# A minibinder against thioredoxin

The target is thioredoxin from Gammaproteobacteria.

Target sequence: MTNQVIKLNDQNFESLNKKDAKLVVRLWAEWCAPCQMMSPIYEQVADNLADENIIMGELNIDDFPSVAAKLAVRSIPTVVVFKNGKEINRSVGMMPAPELQALILKD

Starting binder: MLEEDKEELARMVAGAKDDFEAGLIIEGFLAEKGYGDKLDEDDWRNLVRIAREFGLEVAADHYARNLKFFLAAQ

Here is the predicted structure of the unmutated complex.
Amino acid sequence: MTNQVIKLNDQNFESLNKKDAKLVVRLWAEWCAPCQMMSPIYEQVADNLADENIIMGELNIDDFPSVAAKLAVRSIPTVVVFKNGKEINRSVGMMPAPELQALILKD
Amino acid sequence: MLEEDKEELARMVAGAKDDFEAGLIIEGFLAEKGYGDKLDEDDWRNLVRIAREFGLEVAADHYARNLKFFLAAQ
């Protein structure tokens, strides 16, 4: 059973952030080699957390700069975690799967 | 970034076999030292300089574009 990573945009970011679930946002761009290295790590963590009430999303900052600006993202890769519509955690830079999973599960 | 950390990073990058290894070295170093969301404009410029000094085209492009993004977000 897999947990699909959702491609976020300016519309679905807002609606998904209103749901009774954690929303995880990975900010990336095509030019970001460390972001590309994180892709399989992020997919593995999404699979590991498939039974949790967690929505795993990713946002291309070149396609949707207004969302990146709203989140005050200043560099990539960056992961931001929301709960109840509010940011509860963030981490900047590449990280291995155990650290990413811990970031997401932390309250 | 402390000057000794800049010097240490440059030495580690000089030993990298290719762009991929260099990227892992830089990202691992930044994470280990706790520099994640603490890099300023001069730090981003130094990462670009180090990458270019050792001919690491992919790493240089990544850090140059992050510098541009960082400046735009201020």

All structures and binding changes described here are predictions of a computational model, not experimental observations.

## Helix 4 and a loop of the binder

The first mutant, His62Leu, is predicted to bind far worse than the starting design. In helix 4 of the binder, His62 rests against the target's Cys32 and Pro34. With leucine there, the model cannot place the binder reliably. The flat shape or the polarity of the imidazole may matter at this site, since leucine offers neither.

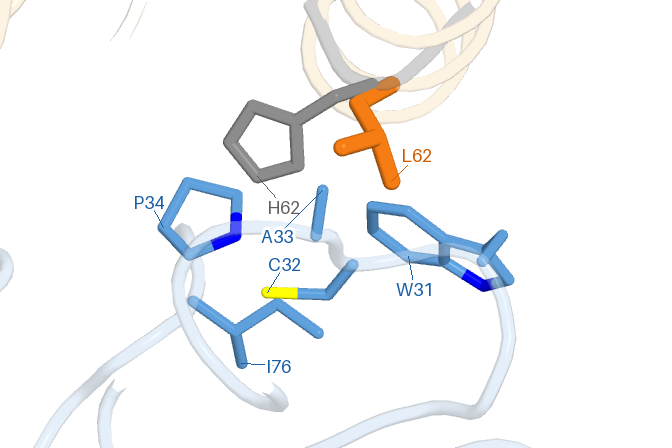
His62Leu, overlaid on the earlier pose near target Trp31, Cys32 and Pro34, with the old side chain in gray, the new one in orange and target residues in blue. Dashes in these pictures mark polar contacts in a single prediction; some don't hold up in repeat predictions, and the text doesn't count them.

Asn66Leu is predicted to diminish binding greatly. The binder's Asn66 lies against target Trp31, Ser75 and Ile76 and forms a hydrogen bond to the Ile76 backbone. No dependable complex emerges for the mutant. Leucine is similar in size but cannot make that bond, so it may leave a polar backbone group without a partner.

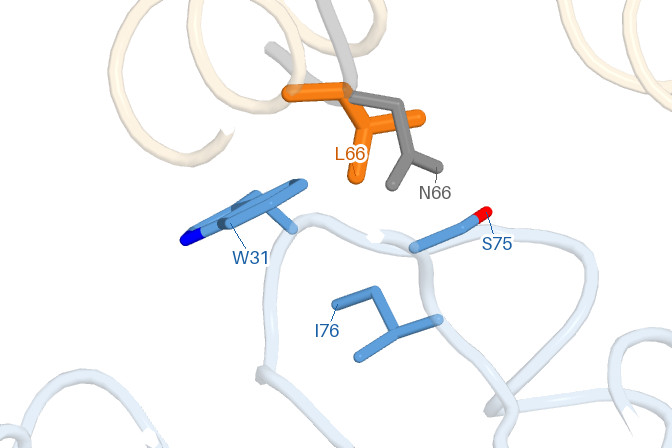
Asn66Leu beside target Trp31, Ser75 and Ile76.

With Asp37Leu, predicted binding is much weaker. Asp37 sits in a binder loop and touches target Val92, while the mutant's placement is uncertain. Leucine might seem a natural partner for valine, so this contact does not explain the loss. Aspartate may instead help to shape the loop.

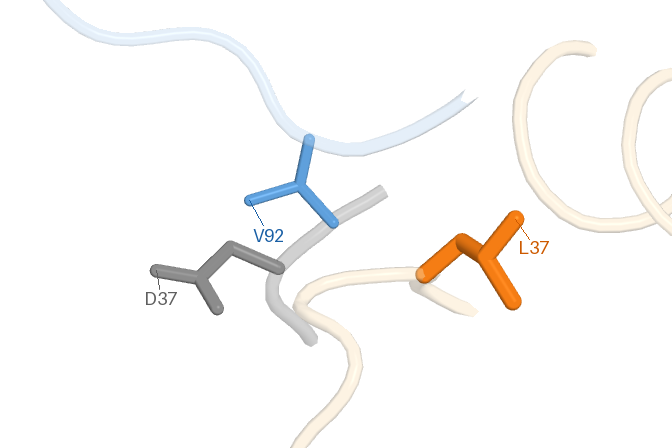
Asp37Leu, overlaid on the earlier pose, with target Val92.

The predicted effect of Phe69Asn is strongly negative. Phe69, in helix 4, spreads across the target's Ile61, Val73, Arg74 and Ser75. The mutant has no well-defined binding mode, probably because a small polar amide is a poor cover for this partly hydrophobic patch.

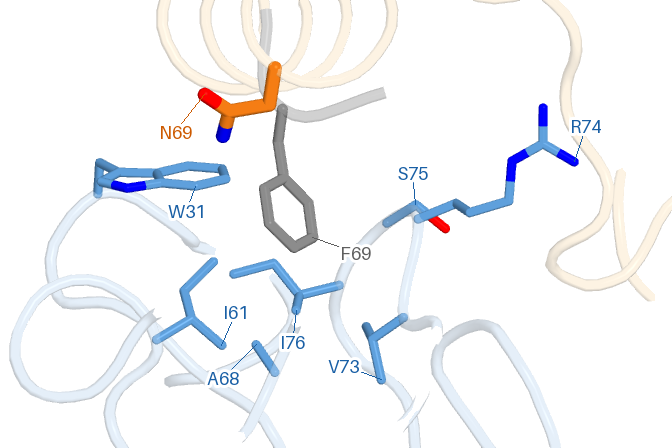
Phe69Asn, overlaid on the earlier pose, among target Ile61, Val73, Arg74 and Ser75.

His62Trp is predicted to bind far worse than the current lead, which is still the starting design. The model finds no convincing arrangement to replace the fit of histidine against target Cys32 and Pro34. Tryptophan is flat and aromatic but considerably larger. Together with the leucine mutant, it suggests that the site prefers a compact, polar ring.

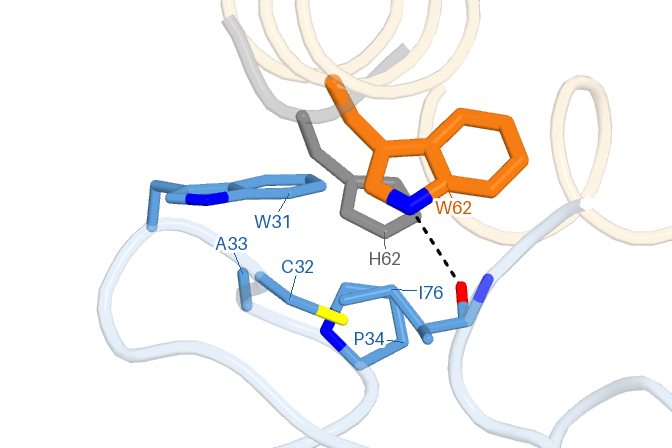
His62Trp near target Trp31, Cys32, Pro34 and Ile76.

## Helices 2 and 1 of the binder

For Glu27Arg, predicted binding is much weaker. Glu27, in helix 2, lies against target Pro34 and Met94 and hydrogen-bonds to the Met94 backbone. Arginine keeps a bond to that backbone but shifts its packing to target Gly93 and Met95, adding a hydrogen bond to Ser91 and a salt bridge with Glu99. Elsewhere, binder Phe20 gains contact with target Met94 and binder Phe69 with target Trp31, while binder Ala73 leaves target Arg74.

New contacts therefore need not improve a design. Losing the fit against target Pro34, or reversing the charge, may cost more than they return.

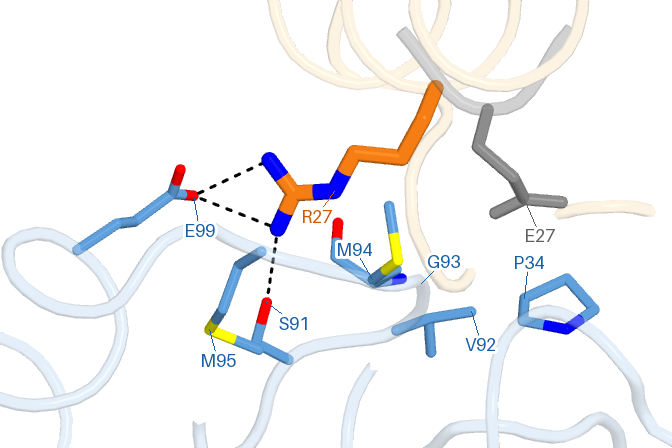
Glu27Arg with target Pro34, Ser91, Gly93, Met94, Met95 and Glu99.

Glu27Gln is predicted to diminish binding sharply. The complex becomes too uncertain to show whether the contacts with target Pro34 and Met94 survive. Because glutamine has nearly the shape of glutamate, the result suggests a role for the carboxylate itself.

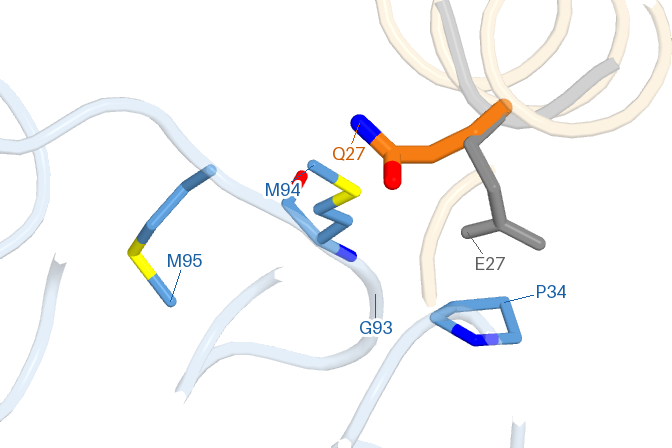
Glu27Gln, overlaid on the earlier pose, near target Pro34, Gly93, Met94 and Met95.

Ala14Lys leaves predicted binding about the same. Neither side chain at this helix 1 position makes lasting contact with the target, which probably explains the tolerance. The replacement is not carried forward.

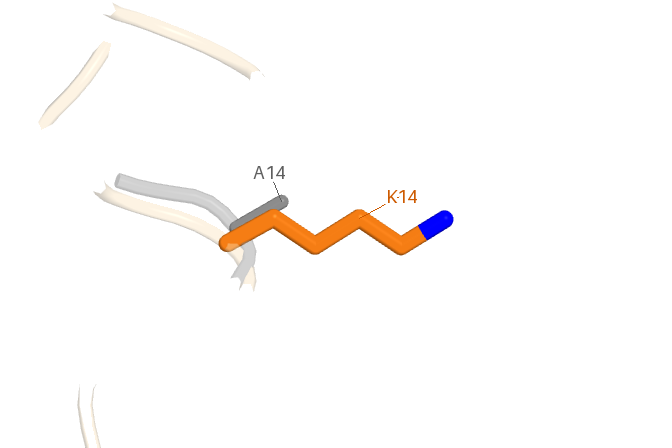
Ala14Lys, with no target residue close enough to be drawn.

## Opposite the target's Arg74 and Trp31

Phe70Asp has a large negative predicted effect. The binder's Phe70, in helix 4, leans on target Arg74. Aspartate could in principle form a salt bridge there, yet the mutant cannot be docked with any certainty. It offers little nonpolar surface and is a poor helix former, and either property could be responsible.

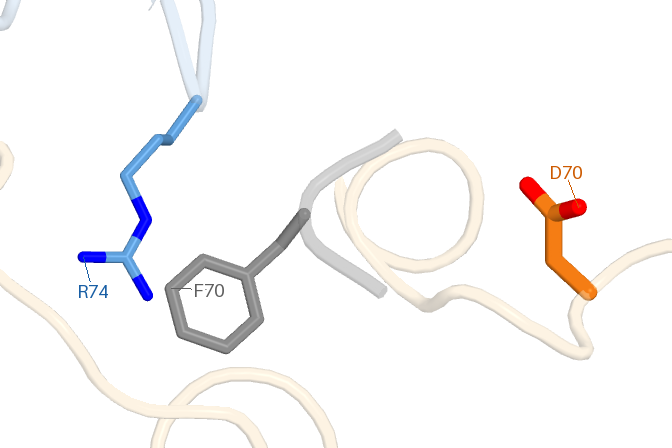
Phe70Asp, overlaid on the earlier pose, beside target Arg74.

The Arg65Leu mutant is predicted to bind far worse. Arg65, also in helix 4, lies against target Trp31, and with leucine the binder's position is unresolved. Hydrophobicity alone appears insufficient here. The planar guanidinium group of arginine may suit the indole better than a branched aliphatic chain does.

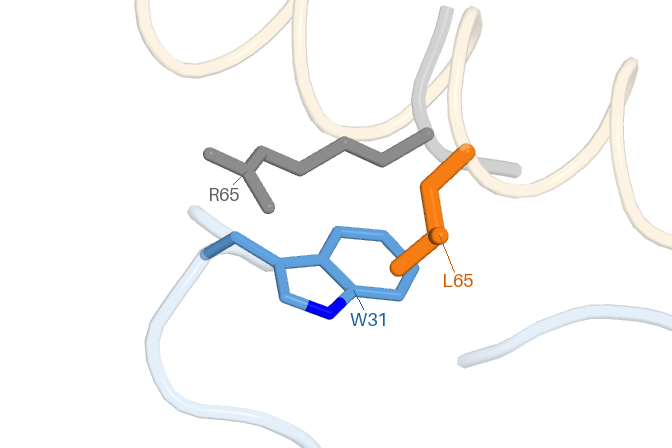
Arg65Leu, overlaid on the earlier pose, beside target Trp31.

Gln74Asp makes predicted binding much weaker. The binder's C-terminal Gln74 only grazes the target's Arg74, and the mutant yields no trustworthy complex. So marginal a contact does not account for so large a loss.

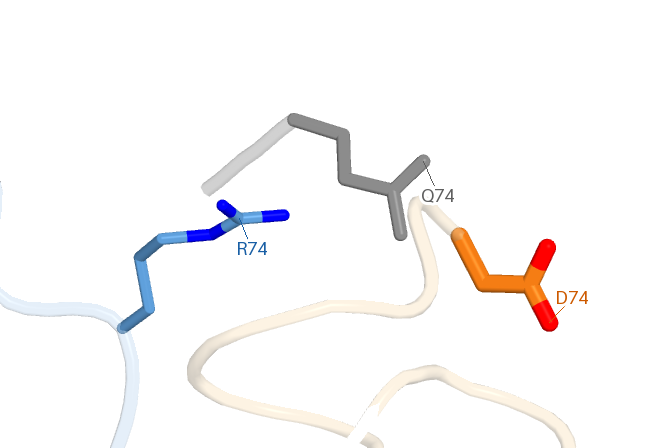
Binder replacement Gln74Asp, overlaid on the earlier pose, near target Arg74.

Arg65His is predicted to boost binding. Histidine sits against target Trp31 as arginine does, so no new partner explains the gain. Both have a flat, nitrogen-containing group that leucine lacks, and the shorter histidine may give up less flexibility on meeting the indole. This mutant becomes the current lead.

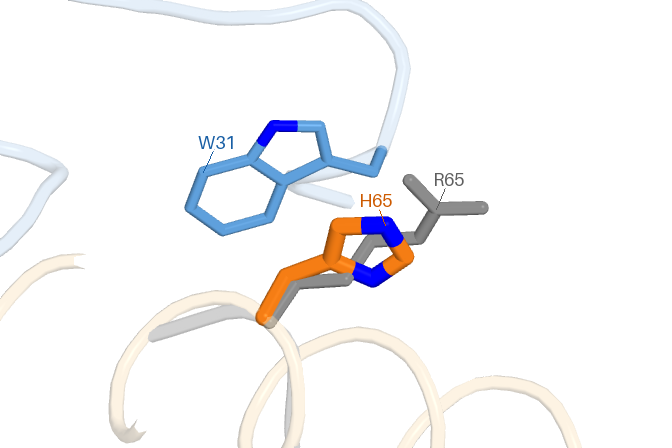
Arg65His beside target Trp31.

## The face formed by helices 2 and 4

Glu27Gln, now made in the lead carrying Arg65His, is predicted to bind far worse than that lead. Glutamine retains the hydrogen bond to the target's Met94 backbone but no longer nestles against Pro34 and Met94. In addition, binder Asn66 loses its packing against target Ile76, and the backbone hydrogen bond between binder Phe70 and target Arg74 disappears. These distant changes suggest that glutamate helps to seat the whole binder. Glu27 stays.

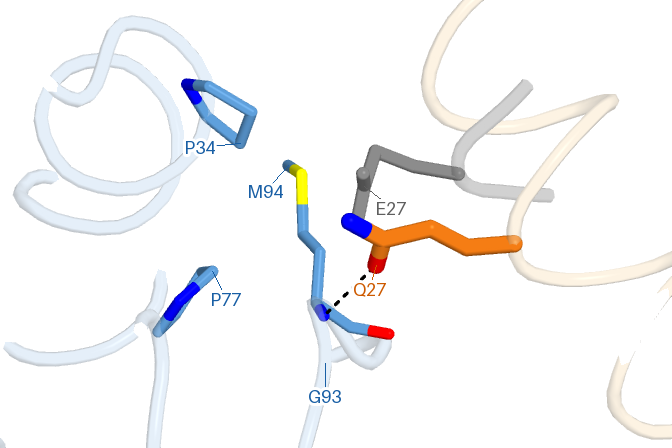
Glu27Gln with target Pro34, Pro77, Gly93 and Met94.

With Phe69Ile, predicted binding is stronger. Whereas phenylalanine spans target Ile61, Val73, Arg74 and Ser75, isoleucine meets Trp31 and Arg74. The gain comes even though binder Glu27 loses its hydrogen bond to target Met94 in this model. Set beside the asparagine mutant, the result suggests that position 69 needs a hydrophobic side chain but not an aromatic one. The current lead is now Arg65His + Phe69Ile.

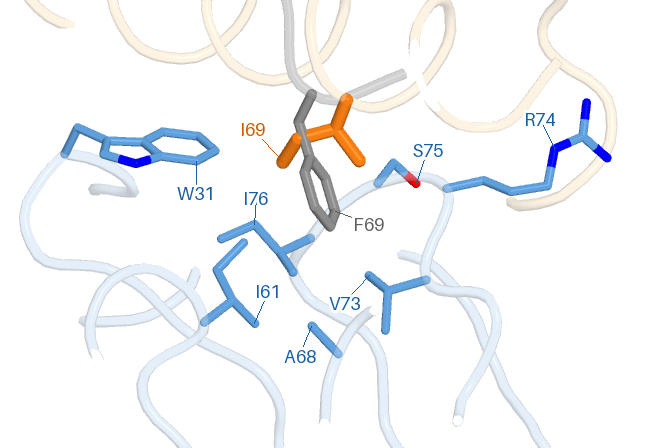
Phe69Ile among target Trp31, Ile61, Val73, Arg74 and Ser75.

The predicted effect of Val58Ile is roughly neutral. Either residue at this helix 4 position merely brushes target Ala33, so the added carbon seems to find little to do. Binder Phe70 also stops leaning on target Arg74, with no evident net cost. The lead keeps valine.

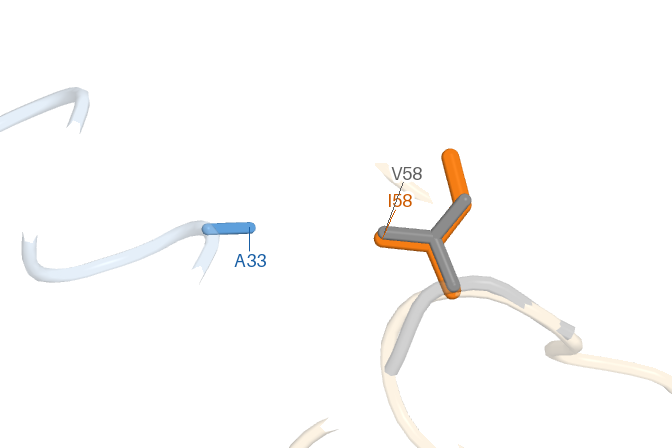
Val58Ile near target Ala33.

Gly23Leu is predicted to bind better than the current lead. Gly23, in helix 2, makes no persistent contact with the target, whereas leucine reaches its Pro34 and Met37. The new side chain probably fills vacant space over these nonpolar residues, and it may also steady the helix. Meanwhile, binder Ile69 gains contact with target Ile61, and binder Phe70 gives up its packing against target Arg74. The replacement is kept.

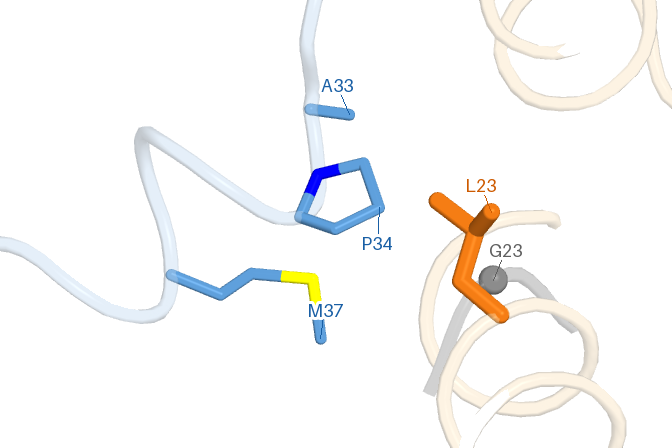
Gly23Leu with target Ala33, Pro34 and Met37.

## The whole interface

The best design is Gly23Leu + Arg65His + Phe69Ile. It is predicted to bind far better than the starting binder, and its interface is modelled with confidence.

Final sequence: MLEEDKEELARMVAGAKDDFEALLIIEGFLAEKGYGDKLDEDDWRNLVRIAREFGLEVAADHYAHNLKIFLAAQ

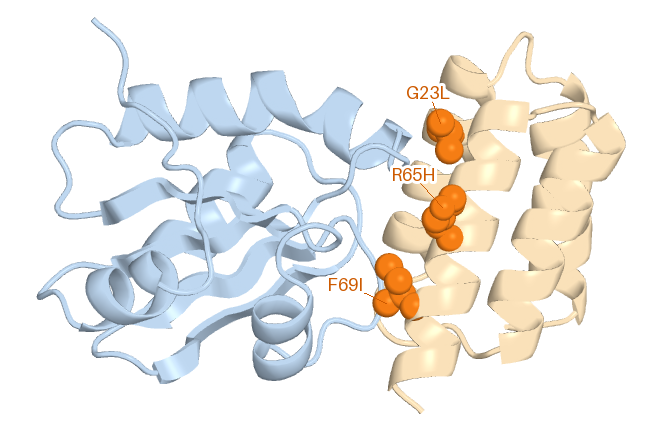
The final complex, with the target in pale blue, the binder in pale orange and the side chains of Gly23Leu + Arg65His + Phe69Ile as orange spheres.

On helix 2, the predictions favor hydrophobic cover for the target's Met37, supplied by Phe20, Leu23 and Leu24, with Leu23 also reaching target Pro34. They favor glutamate at position 27, which in the final model lies against target Pro34 and Met94 and again hydrogen-bonds to the Met94 backbone.

On helix 4, they favor compact polar rings, with His62 against target Cys32 and Pro34 and His65 against target Trp31. Position 66 suits a side chain that can bond to the target's Ile76 backbone, as asparagine does. Position 69 suits a hydrophobic one, with isoleucine meeting target Trp31, Ile61 and Arg74. Binder Phe70 adds a backbone hydrogen bond to target Arg74. Outside these helices, binder Asp37 touches target Val92, and the untested binder Trp44 touches target Ser75.

The predictions argue against leucine at binder positions 37, 62, 65 and 66, a bulky ring at 62, a small polar residue at 69, and arginine or glutamine at 27. They also disfavor aspartate at 70 or 74, despite the nearby target arginine. Overall, they favor preserving the polar side chains that bond to the target's backbone while improving the fit over its Trp31, Pro34, Met37 and Ile61.